Mutations in an antibody Fv designed against a bacterial DUF302 domain-containing protein

The target is a bacterial DUF302 domain-containing protein: MNQLYVREAQGSVDVTGLRLEAAVQAHKFGVIGVIDLKGKMAEKGVAFDNECRIFEVCNPVRAKQVLTKDMRIATALPCRIAVYEEGGKVKVATLLPTETLRLFAVPELEPVAQEIETEIKAMIDEATRG

The starting Fv, numbered sequentially along each chain, is: VH: EVQLVESGGGLVKPGGSLKLSCTASGFTFSDHEMSWVRQTPEKRLEWVAFISTHGTKIYYPDTVKGRFTISRDNAENTLYLQMSSLKSEDTAIYYCARTKHLLFQYWGLGTTLTVSS VL: DIQMTQSPSSLSASLGGRVTITCKASQDIQKALAWYQHKPGKGPRLLIHYASILQPGIPSRFSGSGSGRDYSFSISNLEPEDVATYYCLQVNKGQSFGAGTKLELK

Folding the sequences together gives this model.
């Protein structure tokens, strides 16, 4: 059972991040934060060999749709897309929005979750397409 | 308002050394990657150094590798460029730049280095 | 190393007019290209990234396009404040600037 969407990127973490932000913007989402986990660990004296960046992405209209039904869904927002090094490759991954929203048992949101998931997969495909 | 203020430029003989500083304000310095970029007298722009948010990744072009050292002090919101074995080709205006995905988003006003015998 | 060939090297145009500047990369850079404006006494200003995306606060009379190796930058409805030198930058592999285009008014 695969709850993740993972693609291998064609460029560095830096170039892949540039392409991902452009794709997010093209889909009318915003990047509200980027977390440099390798850097944050180093700040605390923890060495980590691989780049790992977390992109926090949000569409306010979609956020309103889900929060209007159940405010507990705020614990799963914003959507997060990781760009990271693994095994000498750069990968882009997200936890599937349909799997995340299923935790809240709000079946009327399944169509919204599916639409969000379709957009996020498209963003990742666009960022990783060579 | 993002502000980047470079200092430490001057006149140096070939083979000499000089350290540039850049003080940042108006943003959380430790959350951002930083670079040095120079403009030559011929008005060409050249990237010369890159440092990640906490110094875990540092890059230089071959033209300065081994001679230039980029560093940062996140507690003081300051970026540095230590330059040694200076050549006349290093004469330029040096800019501090806040960097994202290798793009130079915000730049300072620059500080001038002249290397002349 | 990716070489960027920017043309023309200088350009003279009238207020209210339109100009176009080009950059050609020595290899495919997959839209990893930005455009900068540089005025004397100031730091460069990022106008456009990813070939065509305007930075916040940049007027829509600035535009960019292109793919592969071939990229264009245009200014419509030229204003006096647009007098500057313009540079492209590729970041697909390393970082390489074009040689610049000096824009002057007639």
């Amino acid at each position: 059972m695969n709850q993740l969407y993972v693609r291998e990127a064609q460029g560095s973490v830096d170039v892949t991040g540039l392409r991902l932000e452009a794709a997010v913007q093209a889909h009318k989402f915003g990047v509200i934060g980027v977390i440099d986990l390798k850097g944050k660990m180093a700040e605390k004296g923890v060495a980590f060999d691989n780049e790992c960046r977390i992109f926090e992405v949000c569409n306010p209209v979609r956020a309103k749709q889900v929060l209007t039904k159940d405010m507990r869904i705020a614990t799963a927002l914003p959507c997060r897309i990781a760009v990271y090094e693994e095994g000498g490759k750069v990968k882009v991954a997200t936890l599937l929005p349909t799997e995340t929203l299923r935790l809240f048992a709000v079946p009327e949101l399944e169509p919204v979750a599916q639409e969000i998931e379709t957009e996020i997969k498209a963003m990742i495909d666009e960022a990783t397409r060579g | 308002e993002v502000q980047l203020v470079e200092s430490g430029g001057g006149l140096v003989k070939p083979g000499g050394s000089l350290k540039l500083s850049c003080t940042a304000s108006g943003f959380t310095f430790s959350d951002h990657e930083m670079s040095w970029v120079r403009q030559t007298p011929e008005k060409r722009l050249e990237w010369v150094a890159f440092i990640s948010t906490h110094g875990t990744k540092i890059y230089y072009p071959d033209t300065v590798k081994g001679r230039f050292t980029i560093s940062r002090d996140n507690a003081e919101n300051t970026l540095y460029l230590q330059m040694s074995s200076l050549k006349s080709e290093d004469t330029a205006i040096y800019y501090c730049a806040r960097t994202k995905h290798l793009l130079f988003q915000y730049w300072g006003l620059g500080t001038t280095l002249t290397v002349s015998s | 190393d990716i070489q960027m060939t920017q043309s023309p090297s200088s350009l003279s145009a009238s207020l209210g007019g339109r100009v176009t500047i080009t950059c050609k990369a020595s290899q495919d850079i997959q839209k990893a290209l930005a455009w900068y404006q540089h005025k004397p006494g100031k730091g460069p200003r990022l106008l456009i990234h990813y070939a065509s995306i305007l930075q916040p606060g940049i007027p829509s009379r600035f535009s960019g396009s292109g793919s592969g190796r071939d990229y264009s930058f245009s200014i419509s409805n030229l204003e006096p404040e647009d007098v500057a030198t313009y540079y492209c930058l590729q970041v697909n592999k390393g970082q390489s600037f074009g040689a610049g285009t000096k824009l002057e008014l007639k």

All complexes are modeled, and the binding outcomes drawn from them are predictions rather than measurements.

Design 1 is VH K57R + VL Q30A. VH K57 forms a salt bridge with target E51, and VL Q30 hydrogen-bonds to target R19. Seemingly, predicted affinity is about that of the starting Fv, which remains the running best. The arginine pairs with target D14 and E51, a gain perhaps offset by its proximity to target R53 and the lost hydrogen bond.

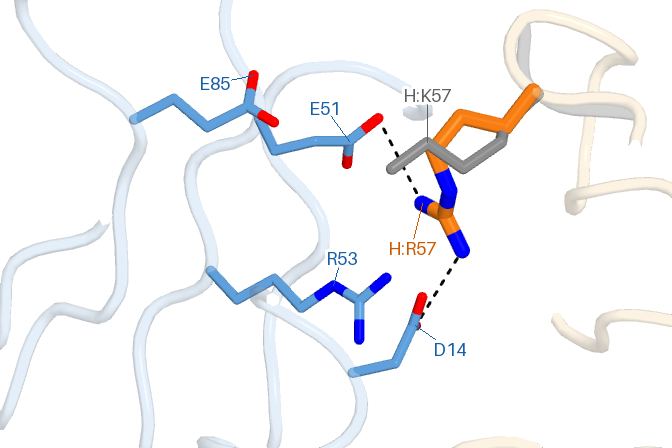
VH K57R (old side chain gray, new orange) with target D14, E51 and R53 (blue). In every panel, a dashed line is a polar contact in that particular model; only those that persist from model to model count as bonds in the text.

Design 2 is VH E33N + VH T53I. VH E33 pairs with target R53 near target D14, and VH T53 hydrogen-bonds to target D36. Upon mutation, the complex is predicted to form far less readily. No reliable pose emerges, but removing both polar interactions is a plausible cause.

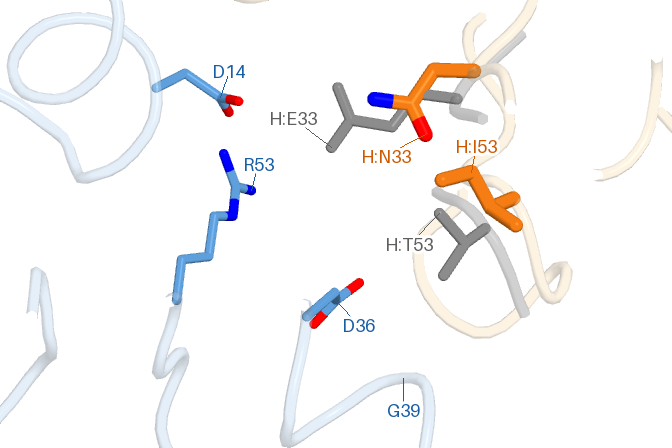
VH E33N + VH T53I with target D14, D36 and R53.

Design 3 is VH L103Y + VL Y50W. VH L103 grazes target L18, while VL Y50 rests against target L18, R19 and A22. This pair greatly weakens the modeled interaction. The binding geometry is uncertain; two larger side chains may crowd this helix.

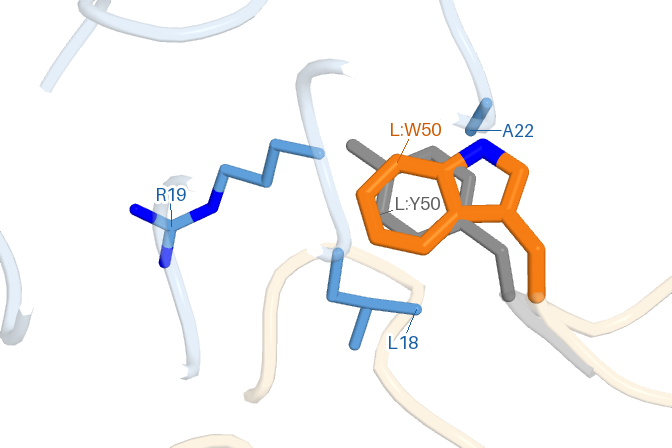
VL Y50W with target L18, R19 and A22.

Design 4, VH T53M + VL Y50R, replaces the threonine bonded to target D36 and that same tyrosine. Once these are introduced, the Fv becomes a much weaker predicted binder. It cannot be placed reliably, but methionine lacks the hydroxyl, and arginine may repel target R19.

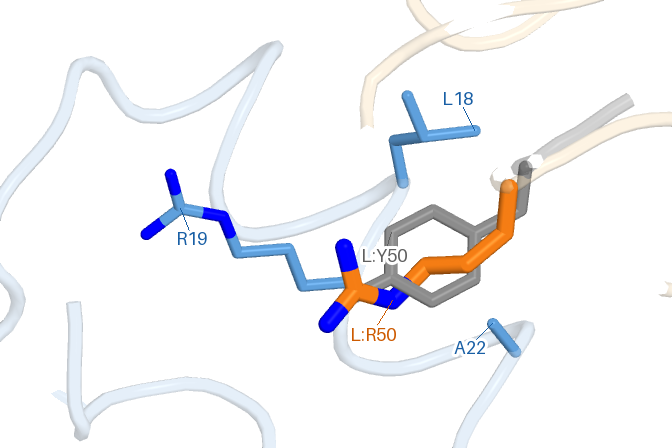
VL Y50R with target L18, R19 and A22.

Design 5 is VH H54N + VH K57N. VH H54 touches target G39 and E43, hydrogen-bonding to the glycine backbone, and VH K57 pairs with target E51. With both mutations, the Fv is expected to bind far less avidly. The asparagines hydrogen-bond to target G39 and E51, but contacts with target E43, D36 and K38 disappear, suggesting a poorly seated CDR-H2.

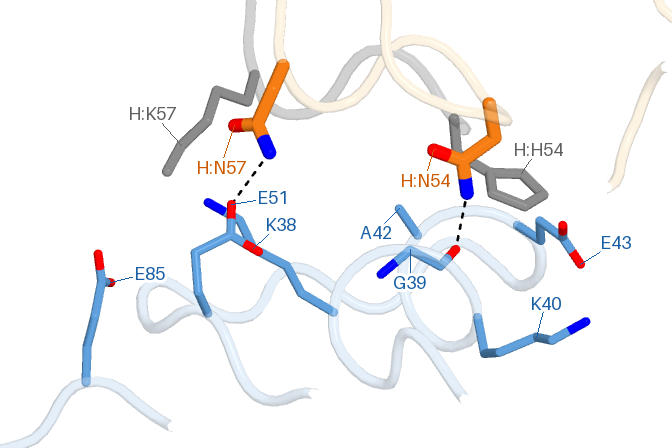
VH H54N + VH K57N with target G39, E43 and E51.

Design 6 is VH D31F + VH T56I. VH D31 forms a salt bridge with target K40, and VH T56 lies against target K38. Computed affinity is far lower than that of the running best. Without a dependable pose, lost charge pairing and added bulk are only possible explanations.

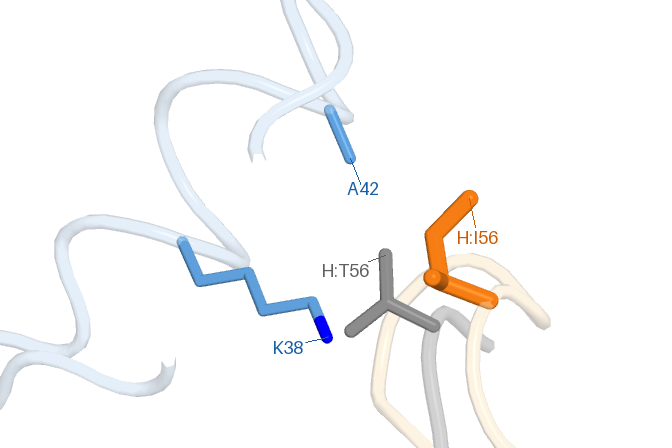
VH T56I with target K38 and A42.

Design 7 is VH H54Y + VL N92D. The histidine contacts target G39 and E43, while the asparagine brushes target V15. Upon mutation, the complex is predicted to form more readily, and this becomes the running best. The tyrosine keeps the packing and hydrogen-bonds to target E43. The aspartate forms a salt bridge with target R19, which also bonds to the VL I29 backbone while losing a bond to VL Q30. Either mutation could supply the gain.

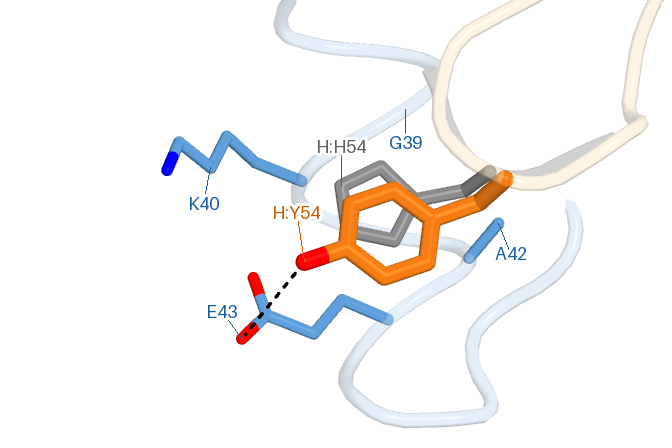
VH H54Y with target G39 and E43.

Design 8 adds VH Y59S + VL I53T to design 7. VH Y59 has no persistent target contact, and VL I53 packs against target A22 and Q25. These mutations greatly weaken the predicted interaction. The threonine scarcely reaches either residue, and the serine makes no steady contact. VH K57 loses target E51, so the tyrosine may have supported its neighbor.

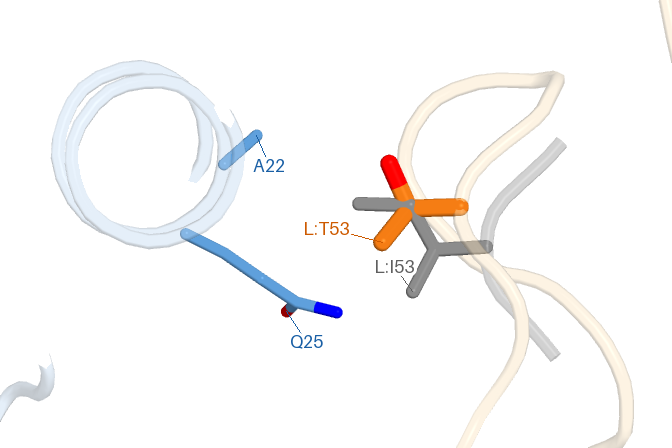
VL I53T with target A22 and Q25.

Design 9 is VH E33D + VL A32S. VH E33 pairs with target R53, and VL A32 skims target V15, L18 and R19. Once mutated, the Fv becomes a much weaker binder in the model. The serine touches little, and the shorter aspartate loses the salt bridge while staying near target D14, probably leaving repulsion uncompensated.

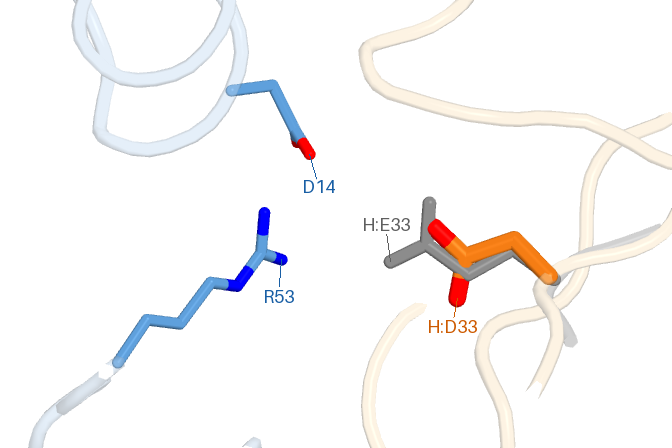
VH E33D with target D14 and R53.

Design 10 is VH T53L + VH L102H. The threonine bonds to target D36, and VH L102 rests on target D14. With this pair, the Fv is expected to bind far less avidly. Its pose is unresolved, though losing the hydroxyl may again contribute.

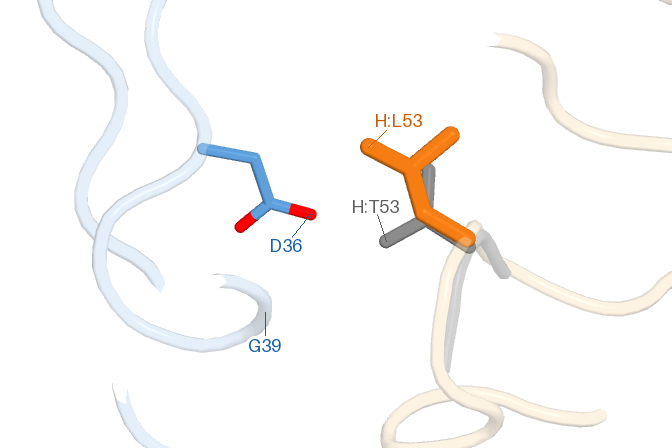
VH T53L, superposed on the earlier design's pose, with target D36 and G39.

Design 11, VH T53Q + VL Q30Y, changes residues that contact target D36 and R19, respectively. Predicted affinity falls far below that of the running best. The tyrosine packs against target R19 and G130, but the glutamine hardly touches target D36, suggesting that polarity alone cannot replace threonine's fit.

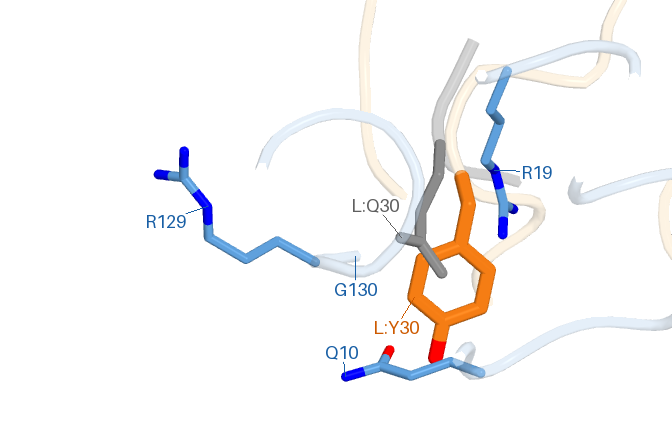
VL Q30Y with target R19 and G130.

Design 12 is VH Y54D + VL D92G. VH Y54 contacts target G39 and E43, and VL D92 pairs with target R19. Upon mutation, the modeled complex forms far less readily. No pose is trustworthy, but glycine cannot keep the salt bridge, and the new aspartate may repel target E43.

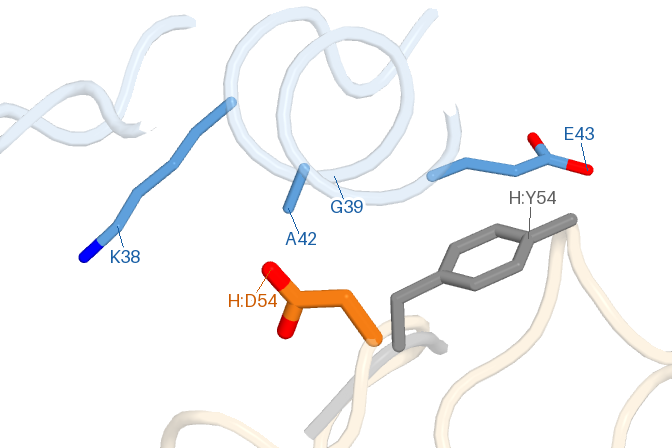
VH Y54D with target G39 and E43.

Design 13 is VH T56V + VL A32P. The threonine lies against target K38, and the alanine lightly touches target V15, L18 and R19. Together the mutations greatly weaken the computed interaction. Valine keeps its packing and proline meets target L18, but VL I29 loses its backbone bond to target R19, perhaps because proline distorts CDR-L1.

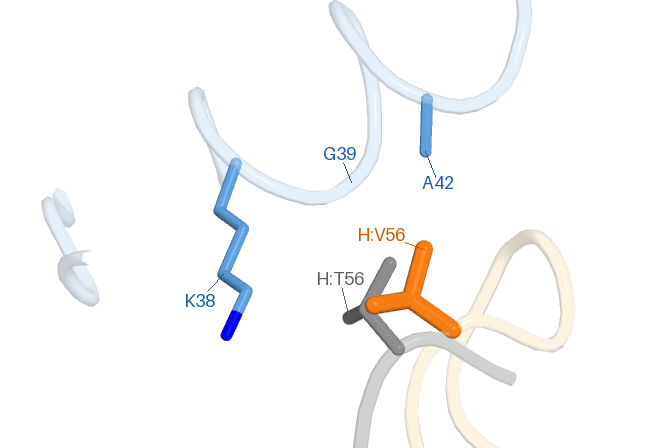
VH T56V with target K38, G39 and A42.

Design 14 is VH T56A + VL H49W. VH T56 contacts target K38, while the framework residue VL H49 only grazes target L18. Once these are introduced, the Fv becomes a tighter predicted binder and the running best. Alanine still meets target K38, tryptophan covers target L18, E21 and A22, and VH L103 now packs against target L18. Broader helix coverage probably helps, although neither mutation is tested alone.

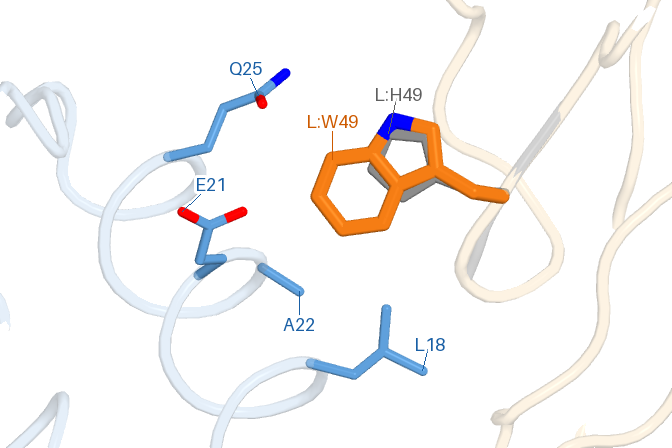
VL H49W with target L18, E21 and A22.

Design 15 adds VH K57S + VL Q95H to design 14. Here VH K57 pairs with target D14 and E51 but lies near target R53, and VL Q95 has no lasting target contact. With this pair, the model suggests, the Fv may well bind more avidly, and both mutations are kept. Serine hydrogen-bonds to target E51, VH Y54 regains a bond to target E43, and the histidine makes no steady contact. Relief of repulsion from target R53 may contribute.

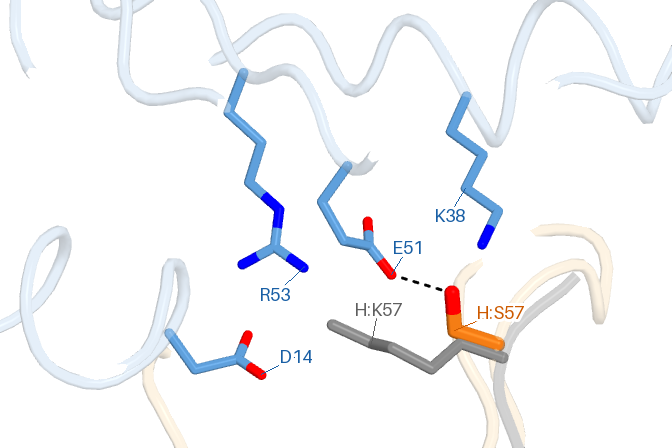
VH K57S with target D14, E51 and R53.

Design 15 is the best overall and is predicted to bind far better than the starting Fv. It carries VH H54Y + VH T56A + VH K57S + VL H49W + VL N92D + VL Q95H: VH: EVQLVESGGGLVKPGGSLKLSCTASGFTFSDHEMSWVRQTPEKRLEWVAFISTYGASIYYPDTVKGRFTISRDNAENTLYLQMSSLKSEDTAIYYCARTKHLLFQYWGLGTTLTVSS VL: DIQMTQSPSSLSASLGGRVTITCKASQDIQKALAWYQHKPGKGPRLLIWYASILQPGIPSRFSGSGSGRDYSFSISNLEPEDVATYYCLQVDKGHSFGAGTKLELK

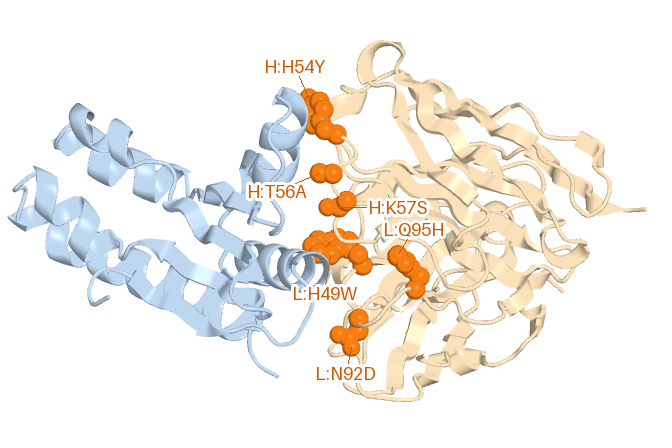
The final complex, with the target pale blue, the Fv pale orange and mutated side chains as orange spheres.

The predictions favor aromatic and nonpolar coverage of the target helix spanning D14 to A22, supplied by VL W49, Y50 and I53 and VH H101, L102 and L103. They also favor complementary charges: VL D92 opposite target R19, VH K100 opposite target E21, and a glutamate at VH 33 long enough to reach target R53. In CDR-H2 they prefer threonine at VH 53 for target D36, tyrosine at VH 54 for target G39 and E43, a small residue at VH 56 beside target K38, and serine at VH 57 for target E51.

The predictions disfavor larger replacements for VH T53, asparagine or aspartate at VH 33 or 54, tryptophan or arginine at VL 50, and serine or proline at VL 32. Because every design changes two residues, these preferences at individual positions remain inferences.